The starting design is a 66-residue helical minibinder that lies across the strands and neighbouring loops of its target, a flavin reductase family protein from Actinomycetota. All structures and binding outcomes described here are computed, not measured.

Target sequence: MSAVIEPGEFRRILGHWPSGVVVVTAMGSDGPVGMSCSSFTSVSLDPPLIGFFPAVTSATWPAIREAGRFTVNVLAHHHEELSRAFSQKGIDRFAAVPWHEGEAGPVIDDAAAWIACELYDELPAGDHTLVLGTVLALSAAEQSGPLVFHRGGYARLA

Starting binder sequence: SNASDYNIPGVEEAIRRLKLEPRQRELLEKYVRKFYEAIAAGDDWEAASIYRFLLMWLGPIAAAQQ

From the binder's third helix, Phe53, Met56 and Trp57 cover a largely hydrophobic patch that includes target Val43, Leu130 and the target's own Phe53. From the second helix, Arg23 forms a salt bridge with target Asp121, Gln24 meets target Pro124, and Tyr31 rests on target Val43 and Ser44.

The first round, Leu27Asn in the second helix, is predicted to diminish binding sharply. Leucine only grazes target Leu123 and Leu132, yet with asparagine the binder has no reliable placement. A polar amide is probably costly to shelter beside these leucines.

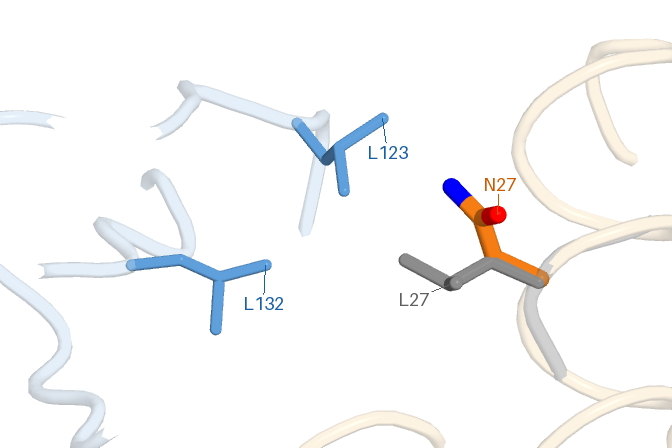
Leu27Asn overlaid on the earlier pose near target Leu123 and Leu132, with the old side chain gray, the new one orange and target residues blue. These views use one predicted model apiece and draw its polar contacts as dashes; only those that persist from model to model count as bonds in the text.

Glu21Pro, in the loop before the second helix, also greatly underperforms the starting design in silico. Glutamate lies against target Pro124, whereas the variant's position is uncertain. Proline may restrict the backbone in a way this loop cannot accommodate.

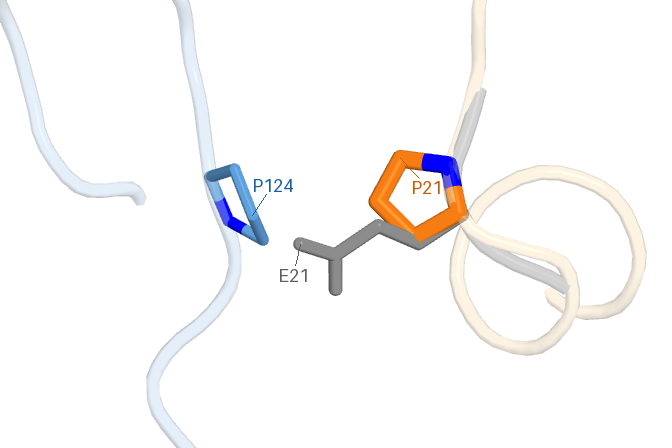
Glu21Pro overlaid on the earlier pose, beside target Pro124.

Trp57Tyr, in the third helix, is predicted to be beneficial and becomes the running best. Tyrosine keeps tryptophan's packing with target Phe53, Ala125 and Leu130 and its hydrogen bond to the Pro124 backbone, but gives up Leu123. Binder Leu27 now reaches target Leu132 and binder Pro60 meets target Ala125, while binder Glu21 leaves Pro124. The smaller ring may let its neighbours settle closer.

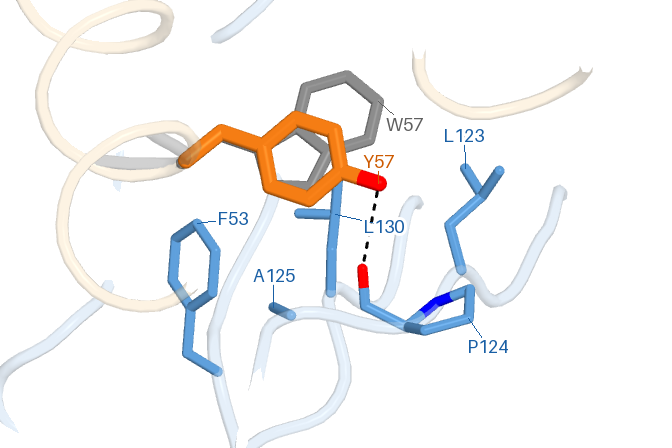
Trp57Tyr among target Phe53, Leu123, Pro124, Ala125 and Leu130.

On this new background, Ile61Lys is predicted to be strongly deleterious. Isoleucine, a turn further along the third helix, touches target Ala125, and no dependable complex emerges with lysine. The alanine's methyl group offers nothing to offset a charge, a plausible cause.

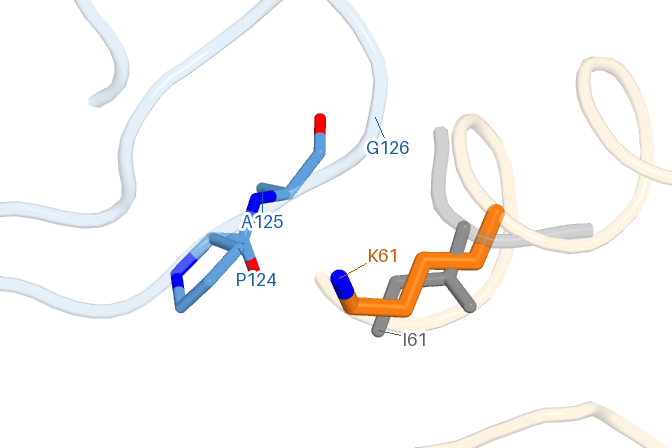
Ile61Lys overlaid on the earlier pose, with target Pro124, Ala125 and Gly126.

A large predicted loss of binding follows Met56Gln. Methionine spans target Ser39, Thr41 and Phe53, while the glutamine variant cannot be placed with confidence. Since the side chains are similar in length, methionine's nonpolar character seems to be what matters.

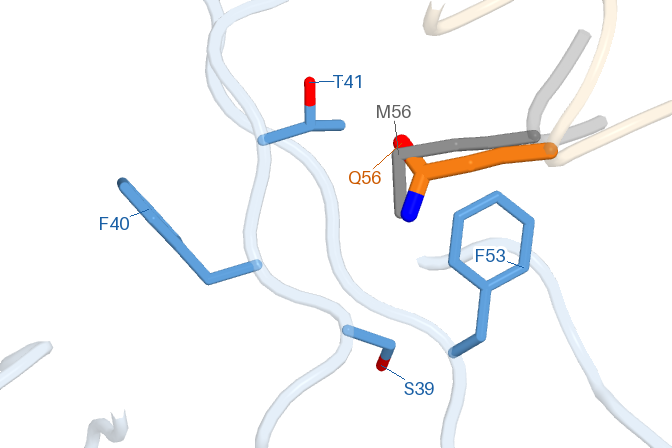
Met56Gln with target Ser39, Phe40, Thr41 and Phe53.

Gln24Tyr underperforms the running best in silico by a wide margin. Glutamine both leans on target Pro124 and hydrogen-bonds to its backbone, and with tyrosine the binding mode is unresolved. A bulky, rigid ring probably cannot reproduce the amide's geometry.

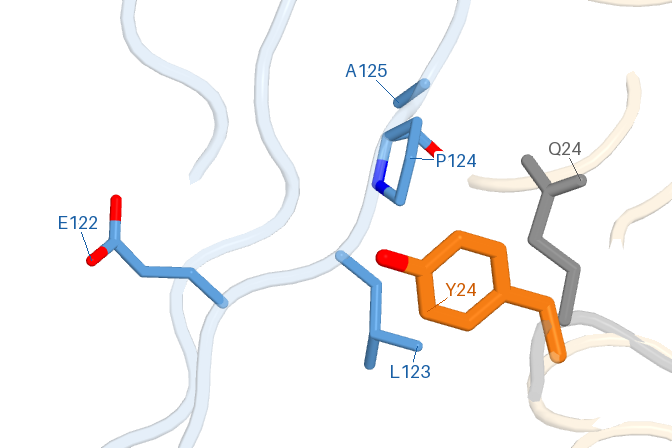
Gln24Tyr overlaid on the earlier pose, along target Glu122 to Ala125.

The next round pairs Phe53Ile with Tyr57Arg and is predicted to diminish binding severely. Binder Phe53 covers target Val43 and Leu130, and binder Tyr57 adjoins it on target Phe53, Ala125 and Leu130. The variant finds no convincing fit. Removing both rings and bringing a charge to this patch are likely causes, though the edits cannot be judged separately.

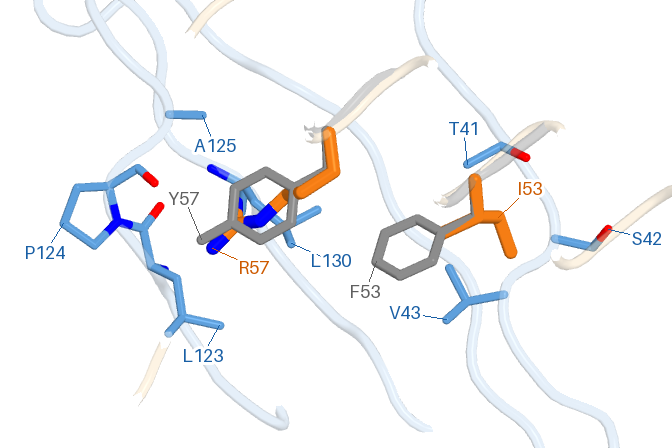
Phe53Ile and Tyr57Arg overlaid on the earlier pose, with target residues including Val43, Pro124, Ala125 and Leu130.

Ile61Arg is predicted to be highly deleterious. As with lysine, replacing the isoleucine that meets target Ala125 leaves the binder's placement in doubt. Together, these rounds suggest that long, positively charged side chains are unsuitable here.

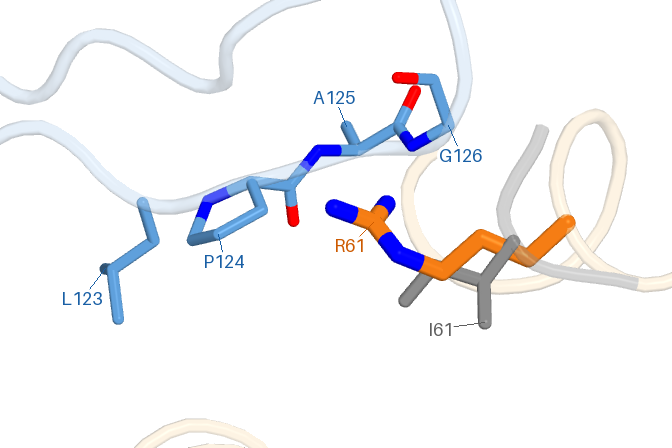
Ile61Arg overlaid on the earlier pose, along target Leu123 to Gly126.

With Arg52His in the third helix, the design underperforms heavily in silico. In the running best, arginine hydrogen-bonds to target Thr41. Histidine instead lies against target Trp17, and the hydrogen bond from binder Ser49 to target Ser42 also disappears. The shorter side chain's new packing apparently cannot replace these polar links.

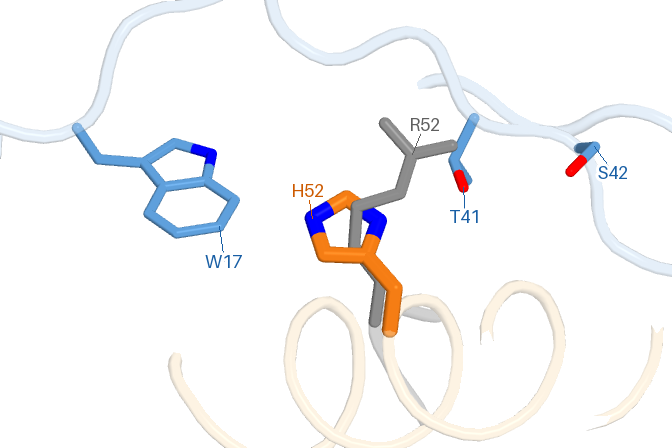
Arg52His with target Trp17, Thr41 and Ser42.

Made together, Arg23Phe and Gln24Arg are predicted to diminish binding greatly. They remove the side chains that form the salt bridge to target Asp121 and the hydrogen bond to target Pro124, and no trustworthy arrangement results. This end of the second helix may depend on such polar anchoring, but either edit could be responsible.

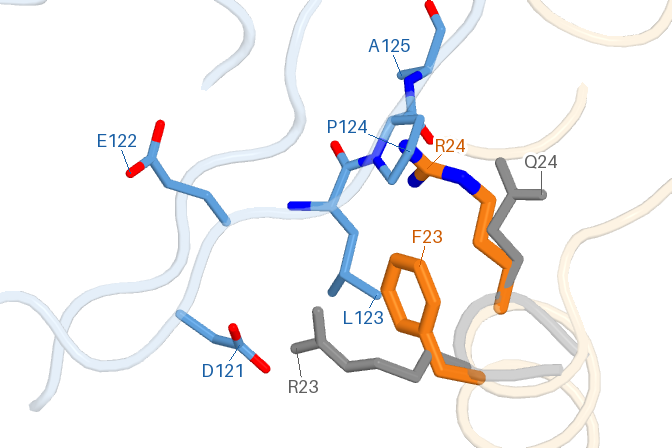
Arg23Phe and Gln24Arg overlaid on the earlier pose, along target Asp121 to Ala125.

Ile50Val, in the third helix, is predicted to be strongly deleterious. Both side chains merely brush target Val43, so the direct contact does not explain the result. Elsewhere, binder Tyr31 loses its packing with target Ser44, as does binder Glu46 with target Leu45, hinting that the missing carbon alters how the helices sit.

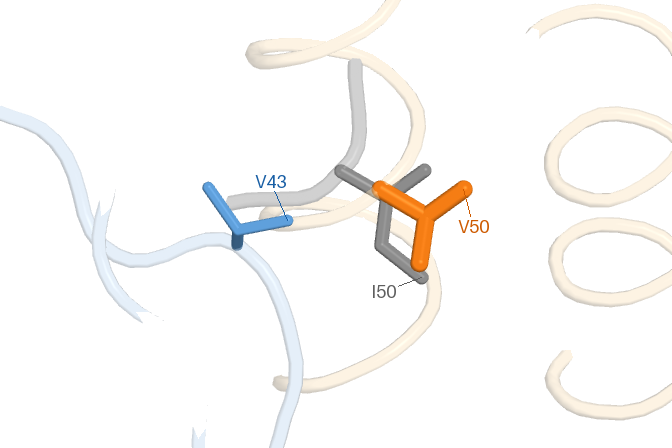
Ile50Val beside target Val43.

Glu46Ser, early in the third helix, outperforms the running best in silico and is carried forward with Tyr57. Glutamate lies against target Leu45, which serine scarcely reaches, and binder Tyr31 gains a hydrogen bond to target Ser44. The benefit may come from that bond or from removing a charge next to a hydrophobic side chain.

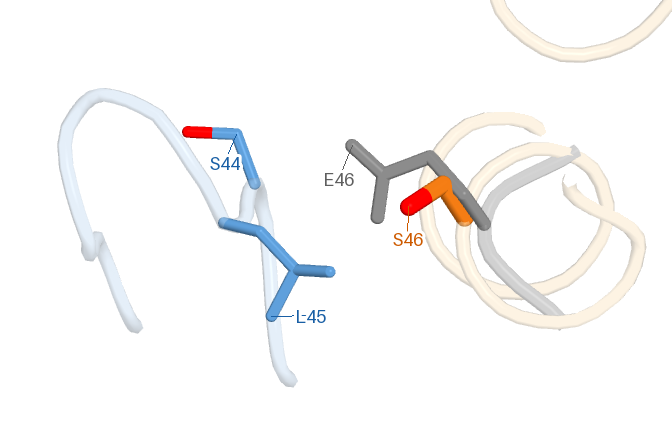
Glu46Ser with target Ser44 and Leu45.

Ala40Glu combined with Pro60Phe is predicted to boost binding, and both edits join the running best. Position 40, in the second helix, makes no lasting target contact before or after. In the third helix, Pro60 meets only target Ala125, whereas phenylalanine also reaches target Ser39, Phe53 and His128. Binder Leu27 adds target Leu123, while binder Ile61 leaves Ala125. Broader packing and the removal of a helical proline are plausible explanations, although neither edit is tested alone.

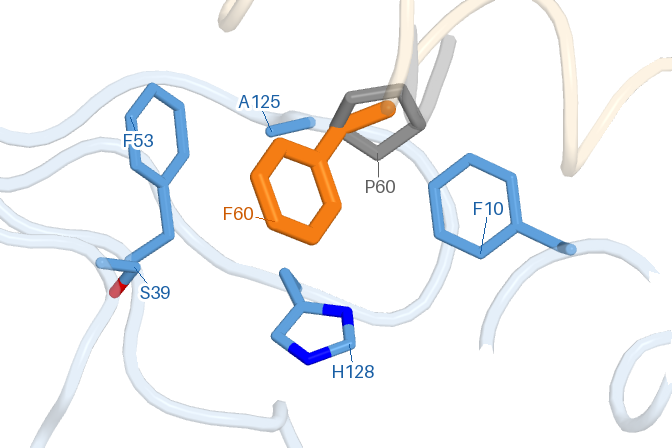
Pro60Phe among target Phe10, Ser39, Phe53, Ala125 and His128.

Phe60Thr with Ala63Ile underperforms drastically in silico. Threonine retains target Phe53, Ala125 and His128 but loses Ser39, and isoleucine touches target Phe10 as alanine does. Binder Leu27 also parts from target Leu132. Threonine may fill the site poorly, or isoleucine may crowd it, and both are β-branched residues that tend to weaken helices.

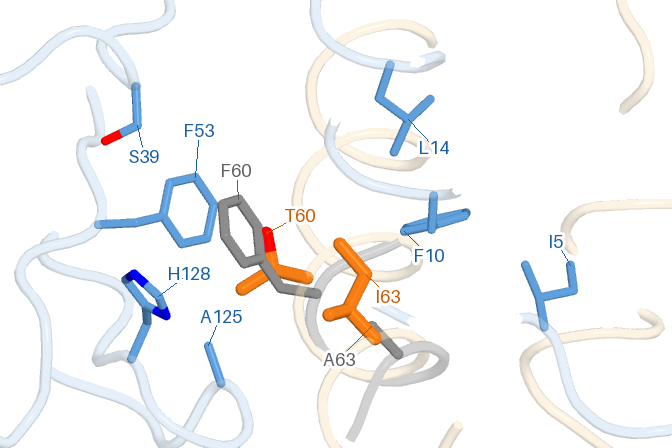
Phe60Thr and Ala63Ile with target residues including Phe10, Ser39, Phe53, Ala125 and His128.

Ala63Thr is predicted to be neutral and is not retained. Alanine's contact with target Phe10 vanishes, and threonine finds no steady partner. This contact near the binder's C-terminus therefore seems to contribute little.

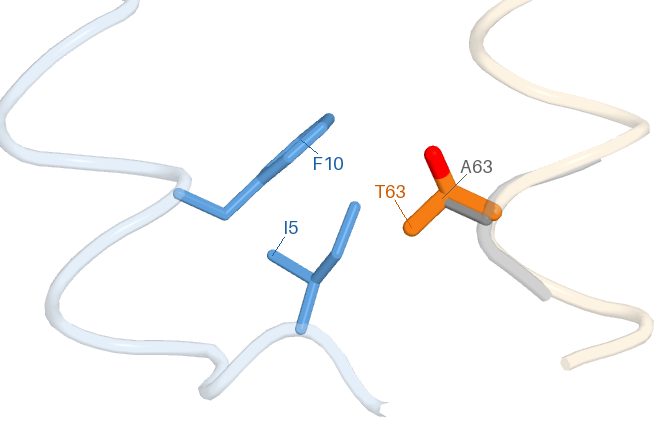
Ala63Thr near target Ile5 and Phe10.

Tyr31Val is predicted to diminish binding. Tyrosine rests on target Val43, which the shorter valine hardly reaches. The hydrogen bond between binder Ser49 and target Ser42 is lost, along with the packing of binder Met56 against target Thr41. New contacts from binder Arg52, Phe53 and Gln66 to target Trp17, Thr41 and Ile5, respectively, apparently fail to compensate.

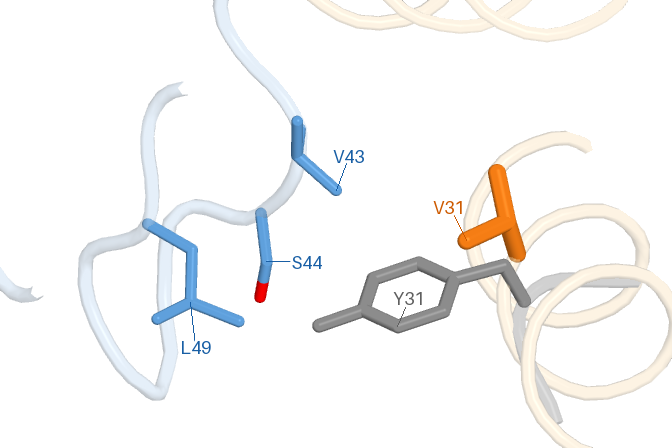
Tyr31Val with target Val43, Ser44 and Leu49.

The best design overall carries Ala40Glu, Glu46Ser, Trp57Tyr and Pro60Phe. It far outperforms the starting design in silico, and its interface is predicted with confidence.

Final binder sequence: SNASDYNIPGVEEAIRRLKLEPRQRELLEKYVRKFYEAIEAGDDWSAASIYRFLLMYLGFIAAAQQ

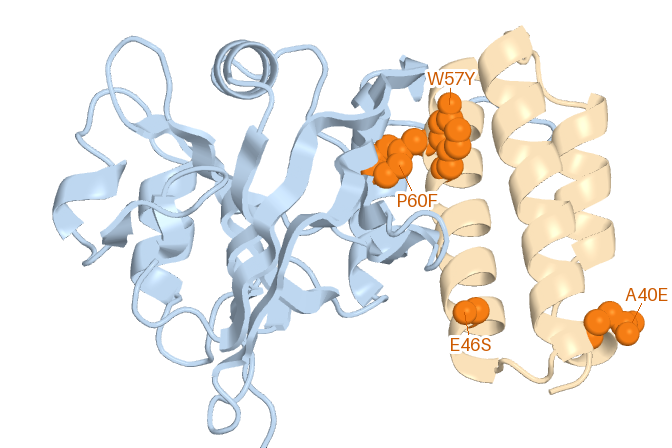
The whole final complex, with the target pale blue, the binder pale orange and side chains that differ from the start as orange spheres.

Against this target, the predictions favor a hydrophobic, aromatic face on the binder's third helix. Binder Phe53 covers target Val43 and Leu130, while binder Met56, Tyr57 and Phe60 gather around target Phe53. Methionine is preferred to glutamine at 56 and tyrosine to tryptophan at 57, whereas support for the two phenylalanines comes only from paired edits. Alongside this face, the binder fares better with nonpolar Leu27, aromatic Tyr31, the full bulk of Ile50 and a small, uncharged Ser46.

The predictions also favor keeping the binder's polar anchors: Gln24 on the target Pro124 backbone and, with less direct evidence, Arg23 on target Asp121 and Ser49 on target Ser42. Arginine is preferred to histidine at binder position 52, although it has no steady contact in the final complex, and position 63 accepts alanine or threonine. The binder changes they disfavor are proline at 21, tyrosine at 24, polar amides at 27 or 56, trimming to valine at 31 or 50, and a positive charge at 61.